Designing a minibinder against the HPr phosphocarrier protein of Desulfogranum marinum

The surface we set out to cover was formed by two helical stretches and their neighbouring loops, with hydrophobic side chains lying among charged and polar ones. It belonged to an HPr family phosphocarrier protein from Desulfogranum marinum, and our binder was a three-helix protein of 91 residues. Every structure and binding effect described here was predicted by computer, and none was measured in a laboratory.

The target sequence: MSQVIASYNIGNSKGVHGRVATKLAEIALEFDVEVLIEHNGSQVSCDSILDVLSMALVHGSEVQVILSGEKARSALVEIGAVLTAENDP

The starting binder: SDEEEEVLAKIYDADDRLAALARKYRRAGGNDAAILEELIDVIDEIIDLYQEEIDILEENGGDEDDIEENKRTRKFFKKLLKEVKKELANN

Predicted complex (target, then binder):
């Protein structure tokens, strides 16, 4: 089982809001990977849209993502693109 | 279009309320029926707004990729609604 770790700054001017959170959940499901987001000592799974929203990640927030699964490297590309994108997915 | 942007503004407003409720729910330990009921109301509103956005995009000959993304987003909110309703039923 592969695990990859990367850090990103949130690019969306509205932060990680509903549309972003649902896209992260979609990618995790599509690639069959666990996606954990860590920020300020708190860690949540992208499987929980409510937990992701509760983190209140705003534009410029630095997050660490931890992906686990056979397709983790491929999923990381998509997760990173979503987190750093200026516009909604 | 101005119509599309107006619906998006409503979606962003509802997203803000959803995020606030999500934080409230997490602080309460995830077991407050009143918060769950508020979550259901906001998620229902978001689902309806995304349907409105889809309808506008389809009516105006909007980009097919945008339409599909809105449909996928709406689908995930429907999944979330189902999960929240299930939790409320367990109270």
């Amino acid at each position: 089982m592969s695990q990859v770790i990367a850090s990103y700054n949130i690019g969306n001017s509205k932060g990680v809001h509903g549309r972003v959170a649902t896209k992260l959940a979609e990618i995790a499901l599509e690639f069959d990977v666990e996606v954990l987001i860590e920020h300020n000592g708190s860690q949540v799974s992208c499987d929980s849209i409510l937990d992701v929203l509760s983190m209140a990640l705003v534009h410029g927030s630095e997050v660490q993502v931890i992906l686990s699964g056979e397709k983790a490297r491929s999923a990381l590309v998509e997760i990173g693109a979503v987190l750093t994108a200026e516009n909604d997915p | 279009s101005d119509e599309e942007e107006e619906v998006l503004a409503k979606i962003y407003d509802a997203d803000d309320r959803l995020a606030a409720l999500a934080r409230k729910y997490r602080r309460a330990g995830g077991n407050d029926a009143a918060i769950l009921e508020e979550l259901i109301d906001v998620i229902d509103e978001i689902i309806d707004l995304y349907q409105e956005e889809i309808d506008i995009l389809e009516e105006n000959g909007g980009d097919e990729d945008d339409i599909e993304e809105n449909k996928r987003t709406r689908k995930f909110f429907k999944k979330l609604l189902k999960e929240v309703k299930k939790e409320l039923a367990n109270n």

In the starting model, the binder's first helix ran from the target's K14 and H17 across to L53 and S54. The second helix touched the target's R19 and L50, and the third lay over its T22, E26 and I49. A script chose the substitutions, all in the binder, and each trial was compared with the best design up to that point, which I will call the working design.

The first trial was T73->Y, and predicted binding went sharply downward. On the third helix, T73 had rested against the target's R19. The tyrosine also reached the target's T22 and hydrogen bonded to its P89 backbone, but the binder's Y12 lost its contacts with the target's K14, H17 and D88. The larger ring may have won local contacts at the expense of the fit elsewhere.

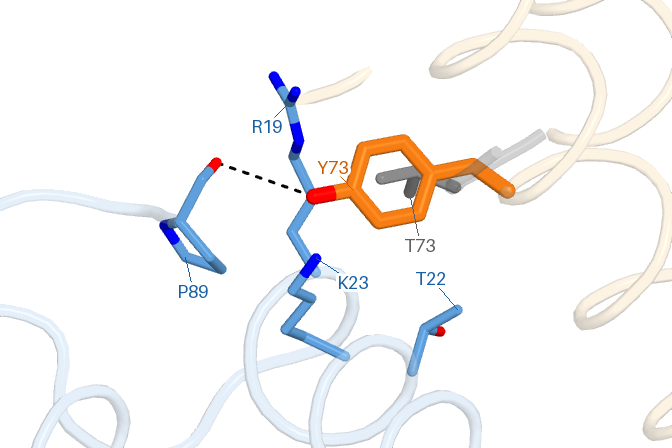
T73->Y near the target's R19, T22, K23 and P89, with the old side chain in gray, the new one in orange and target residues in blue. Dashes in these pictures mark polar contacts in a single prediction; the text counts only contacts that most of the models share.

When Y12->D, R72->S and F76->T were applied together, binding was predicted to stay about the same. On the first helix, D12 traded the tyrosine's contacts for a salt bridge to the target's K14. On the third, S72 replaced a salt bridge to the target's E26 with a hydrogen bond, while T76 lost the target's A25 and also bonded to E26. Gains and losses may have cancelled, and we kept the starting design.

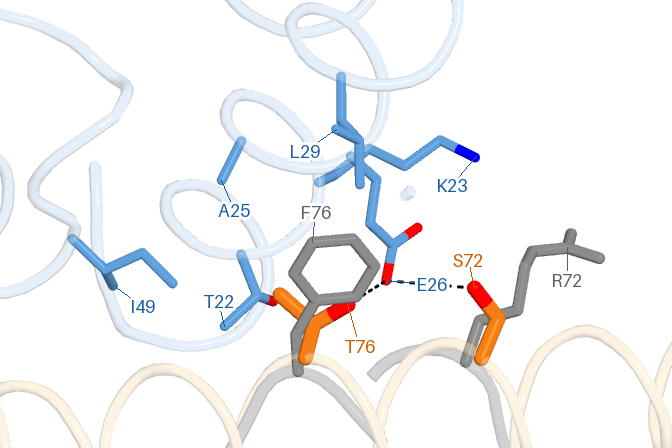
F76->T and R72->S beside the target's T22, K23, A25, E26, L29 and I49.

In the variant with L39->W, F77->N and K79->L, the modelled hold was far weaker. L39, on the second helix, had packed against the target's L50. On the third, F77 had covered the target's G18 and T22, and K79 had only grazed its L29. No reliable bound arrangement emerged, so there were no new contacts to read and no single substitution to blame.

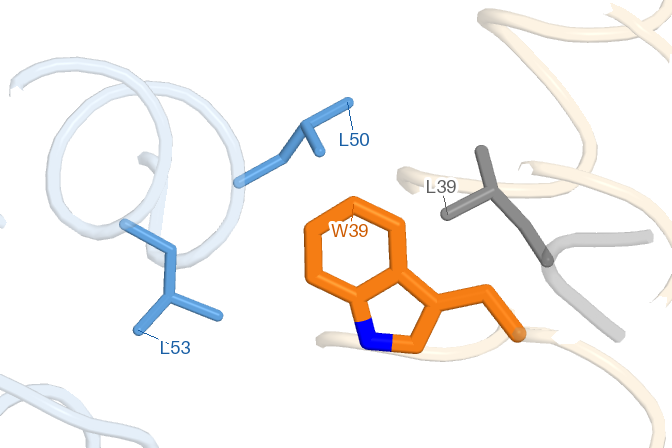
L39->W with the target's L50 and L53.

Next came L80->V, and the predicted direction for binding was downward. The third-helix leucine had packed against the target's I49 and L50, and valine still touched both. The contacts did not settle the reason, though a shorter side chain plausibly filled this hydrophobic patch less well.

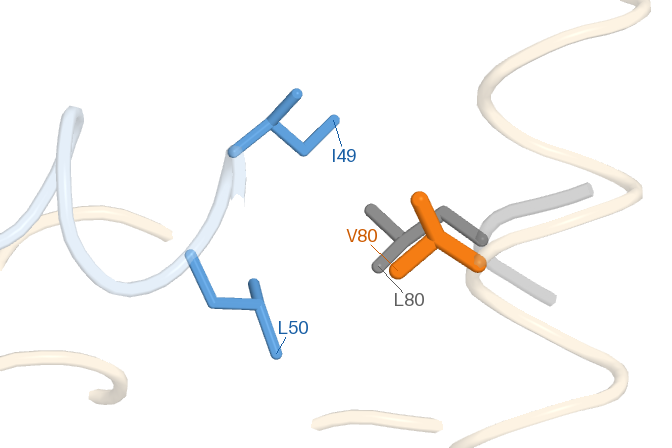
L80->V against the target's I49 and L50.

With E69->F applied, the interaction was expected to weaken greatly. E69, on the third helix, had formed a salt bridge with the target's K23 while sitting near its like-charged E26. Phenylalanine lay against the target's R19, K23 and P89 instead, and the binder's L80 lost touch with the target's I49. A bulky ring may have suited this charged area poorly and disturbed the helix's seating.

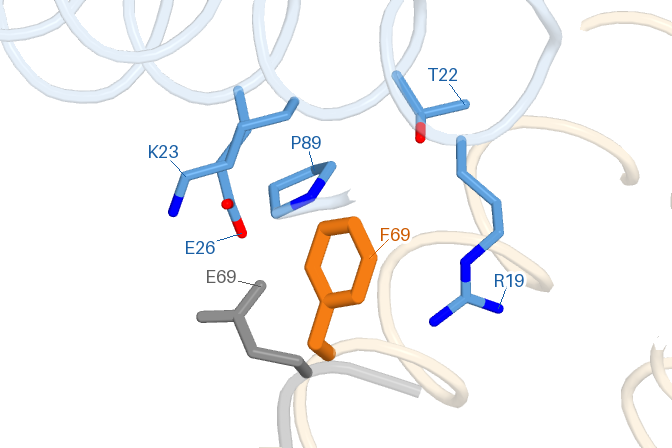
E69->F among the target's R19, T22, K23, E26 and P89.

In the Y50->F variant, the predicted hold on the target was stronger. The second-helix tyrosine had packed on the target's R19, which phenylalanine, lacking the hydroxyl, only brushed. Meanwhile the binder's D15 settled against the target's G18 and bonded to its R19 backbone, and the binder's D16 paired with the target's K14, although Y12 lost contacts. The benefit may therefore have come indirectly, through the seating of the first helix. This became the working design.

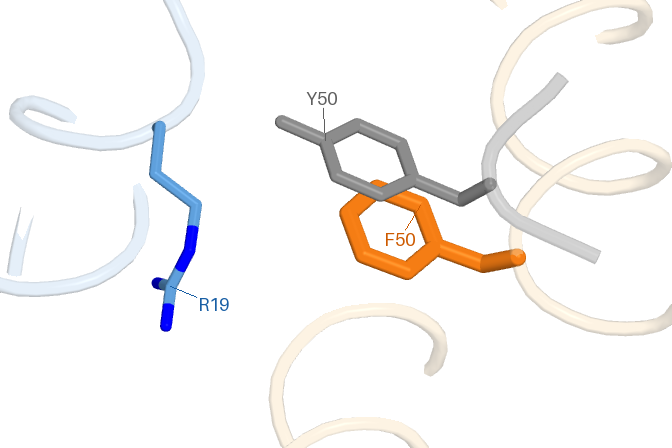
Y50->F next to the target's R19.

For F76->T on its own, computed binding moved downward. In the working design, the ring spread across the target's T22, A25, E26, L29 and I49. Threonine kept T22 and E26 and added a hydrogen bond to the latter, which apparently did not repay the lost hydrophobic cover.

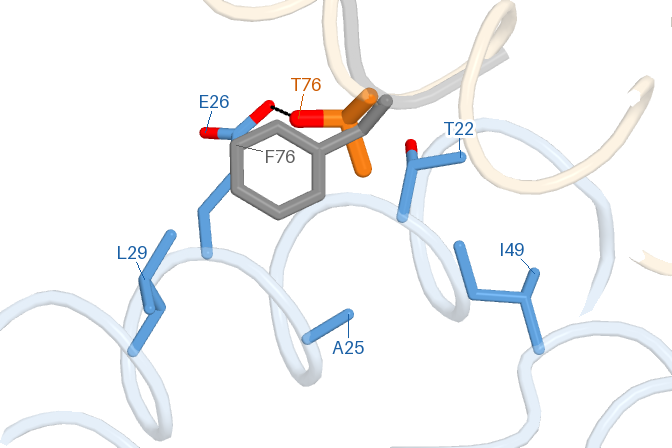
F76->T facing the target's T22, A25, E26, L29 and I49.

When L8->E, Y12->D and R72->S went in together, binding was predicted to strengthen. Position 8, on the first helix, had no lasting target contact either way. Y12 had by now only skimmed the target's K14 and D88, and D12 sat near the like-charged D88. S72 again exchanged a salt bridge with the target's E26 for a hydrogen bond. These contacts did not explain the gain, and no one substitution could claim it. All three joined Y50->F in the working design.

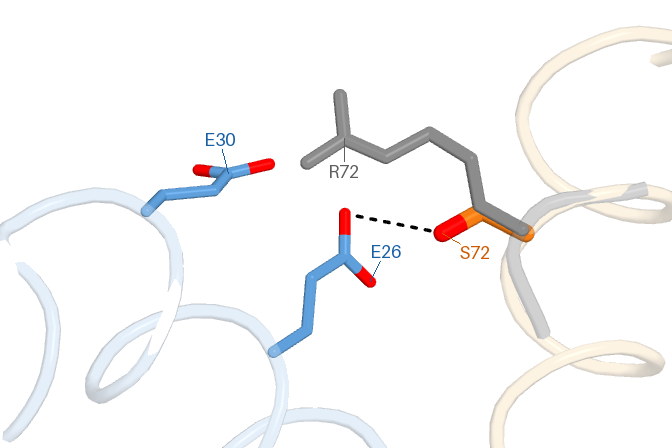
R72->S near the target's E26 and E30.

In the E83->M variant, the modelled hold was much weaker. In the working design, this third-helix glutamate hydrogen bonded to the target's S48 and to the backbone of its I49 and L50. Methionine merely leaned on S48, and the binder's D15 and K79 also lost backbone bonds. A carboxylate is well suited to accepting hydrogen bonds from exposed amides at the start of a helix, and losing that anchor was the likely cost.

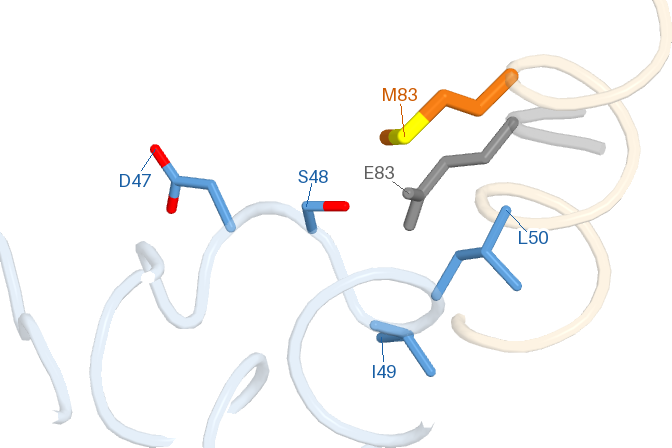
E83->M beside the target's D47, S48, I49 and L50.

The combination of E64->P, N70->D and F76->T sent predicted binding downward. Positions 64 and 70, on the third helix, made no persistent target contact before or after. T76 again gave up the target's A25, L29 and I49, and the binder's S72 lost its bond to the target's E26. The result resembled F76->T alone, though proline could also have strained the helix.

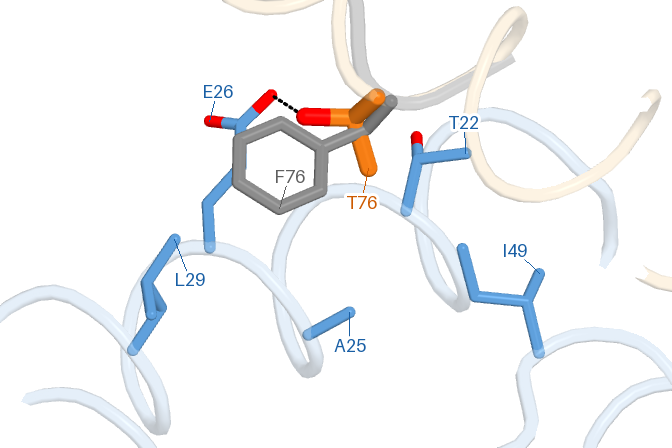
F76->T with the target's T22, A25, E26, L29 and I49.

When L36->Q, E69->A and F76->T were applied, binding was expected to persist roughly unchanged. Position 36, on the second helix, stayed clear of the target, and position 69 just brushed the target's P89 with either side chain. T76 lost the same packing as before, but the binder shifted, pairing its D12 with the target's K14 and bringing its A22 onto the target's L50 and S54. That may have compensated, but the working design stayed as it was.

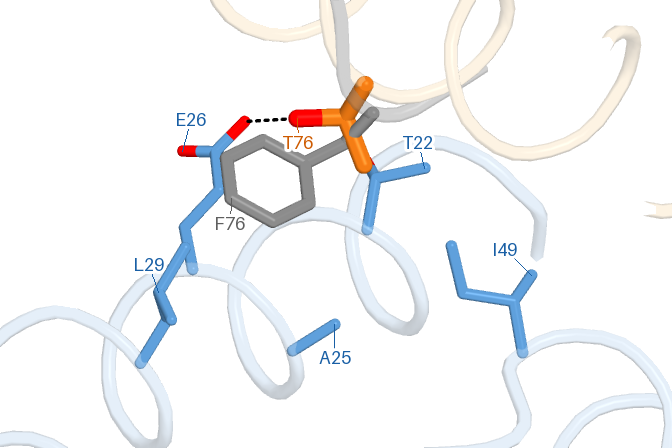
F76->T alongside the target's T22, A25, E26, L29 and I49.

In another variant carrying only F76->T, now on the updated working design, the predicted hold was weaker. Contact with the target's A25, L29 and I49 disappeared, and the binder's S72 and K79 let go of the target's E26 and I49, respectively. The ring seemed to support its neighbours as well as making contacts of its own.

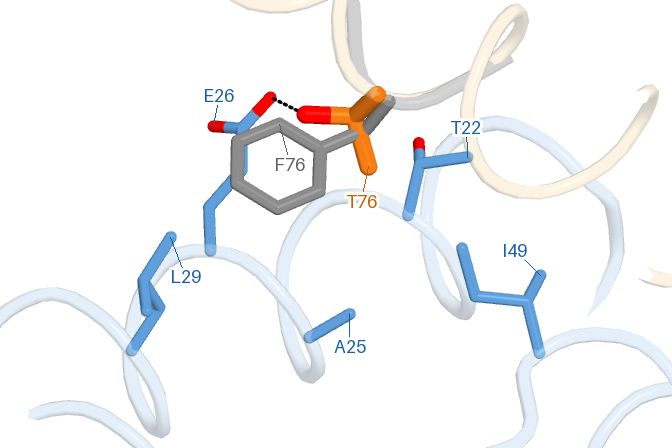
F76->T set against the target's T22, A25, E26, L29 and I49.

For A19->I, predicted binding showed no clear movement. The first-helix alanine had scarcely reached the target's H17, whereas isoleucine packed on its H17, L53 and A56. However, the binder's D15 lost its packing on the target's G18 and its bond to the R19 backbone, perhaps offsetting the gain. We did not carry it forward.

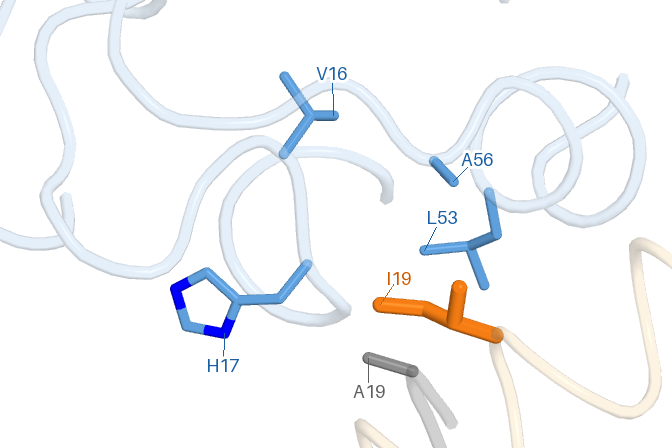
A19->I near the target's V16, H17, L53 and A56.

With D65->K applied, binding was expected to remain much as it was. Neither side chain at this third-helix position engaged the target, which probably explained why reversing the charge mattered so little. We kept D65.

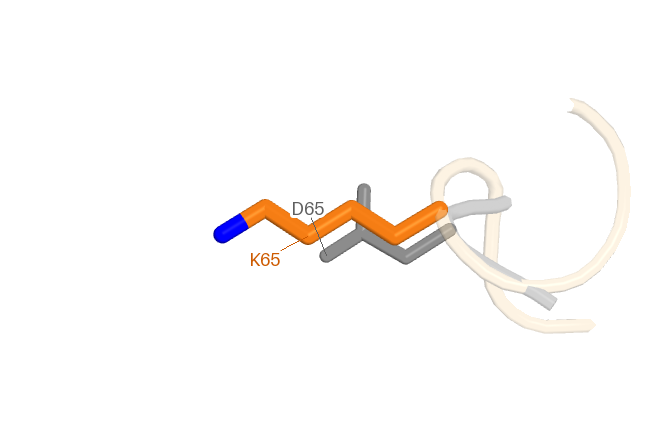
D65->K, with no target residue close enough to be drawn.

In the N70->D variant, the modelled hold was essentially unchanged. N70 had bonded to the target's R19 in the starting design, but no longer did so in the working design, and aspartate found no steady partner either. We kept N70.

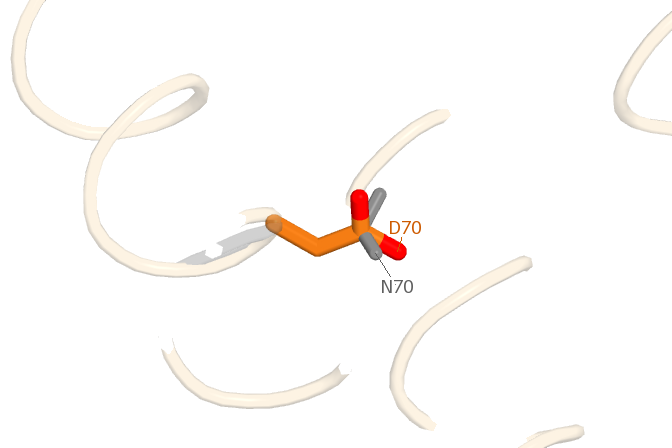
N70->D, with no target residue near enough to appear.

With D15->E, E69->P and E83->L together, the predicted direction was steeply downward. The longer E15 kept hydrogen bonds to the target's H17 and G18, but lost the packing there and the bond to its R19 backbone. P69 put a proline in the third helix and made no lasting target contact. L83 abandoned the target's S48, I49 and L50 entirely. That loss echoed E83->M, although any of the three could have contributed.

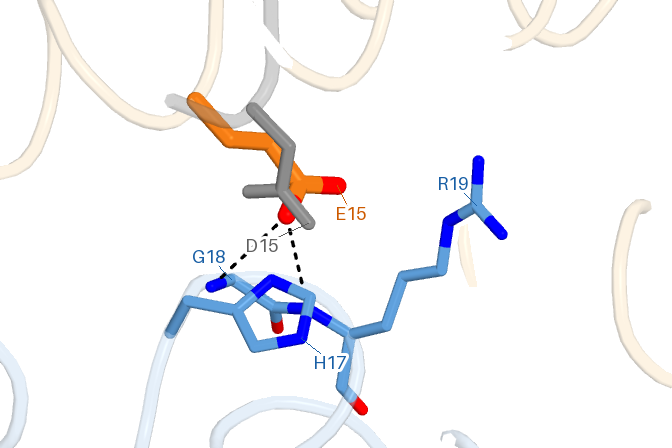
D15->E beside the target's H17, G18 and R19.

When F76->T, K79->A and K86->V were applied, binding was predicted to weaken. Beyond the familiar loss of packing at position 76, alanine removed K79's salt bridge and backbone bond to the target's D47, along with its contact with the target's I49. Position 86, further along the third helix, stayed out of the interface. Since F76->T alone had also been unfavorable, this trial could not tell us what K79 was worth.

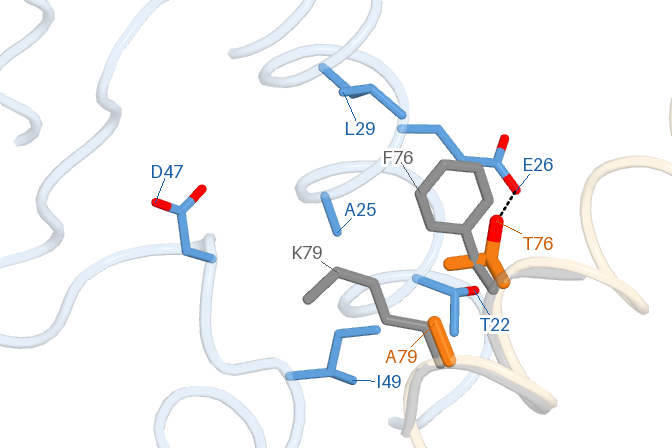
F76->T and K79->A with the target's T22, A25, E26, L29, D47 and I49.

In the variant with L39->I, D41->P and F76->T, the computed hold was about the same. On the second helix, position 39 grazed the target's L50 either way, and position 41 had no steady partner. T76 covered less surface, but the binder moved, forming salt bridges from its E8 and D12 to the target's R19 and K14, respectively. These may have made up the difference, and the working design stood.

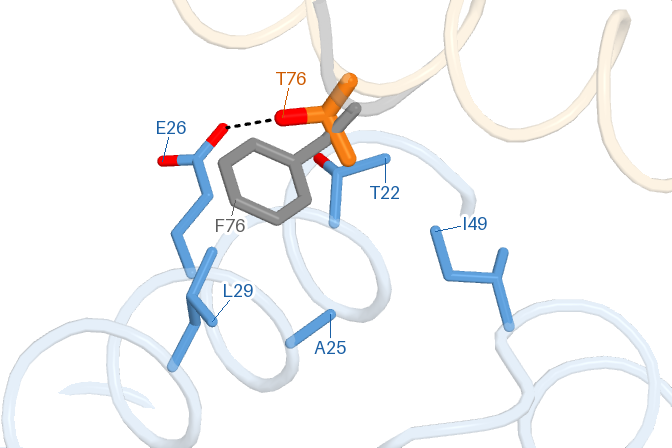
F76->T across from the target's T22, A25, E26, L29 and I49.

For D16->I, predicted binding moved in neither direction. The first-helix aspartate had formed a salt bridge with the target's K14, which isoleucine hardly reached. Elsewhere the binder's R26 gained contacts with the target's S54 and M55, and the binder's E69 paired with the target's K23. The bridge to K14 appeared replaceable, but we had no reason to adopt the substitution.

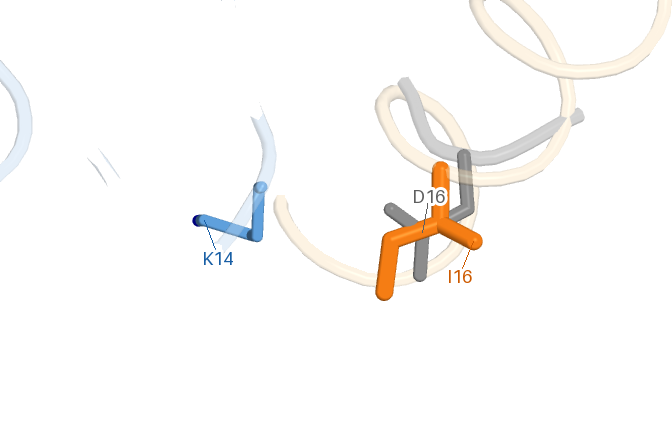
D16->I next to the target's K14.

The best design overall therefore carried L8->E, Y12->D, Y50->F and R72->S. It was predicted to bind far better than the starting design, and its interface was modelled with confidence.

The final binder: SDEEEEVEAKIDDADDRLAALARKYRRAGGNDAAILEELIDVIDEIIDLFQEEIDILEENGGDEDDIEENKSTRKFFKKLLKEVKKELANN

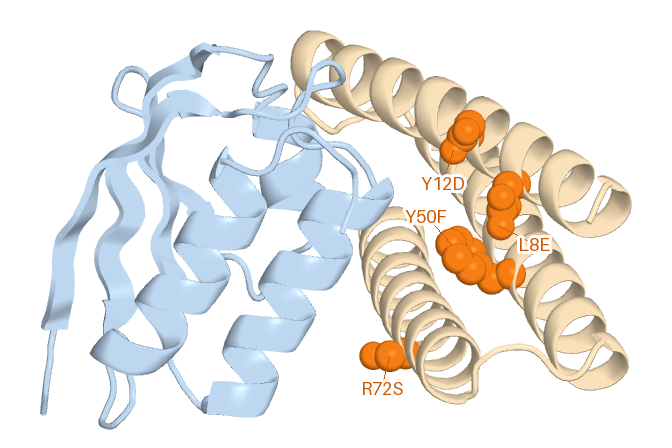
The whole final complex, with the target in pale blue, the binder in pale orange and the side chains that differ from the start as orange spheres.

So what did this target want from a binder? The predictions favored substantial hydrophobic side chains on the third helix: phenylalanine at 76 over the target's T22, A25, L29 and I49, and leucine rather than valine at 80 against its I49 and L50. They also favored glutamate at 83, bonded to the target's S48 and the backbone just beyond it. On the second helix, phenylalanine was preferred to tyrosine at 50, beside the target's R19.

The final model also rested on the binder's D15 at the target's H17, G18 and R19, its F77 on the target's G18 and T22, and its K79 at the target's D47, though none of these was varied alone. The binder's E8, D12 and S72 were favored only as a set, while the single substitutions at 16, 19, 65 and 70 made little predicted difference.

The predictions argued against aromatic rings at binder positions 69 and 73, hydrophobic replacements at 83, and shrinking 76 or 80, although threonine at 76 was tolerated in some combinations. They favored a side chain that preserved the fit of the whole interface over one that simply touched more of the target.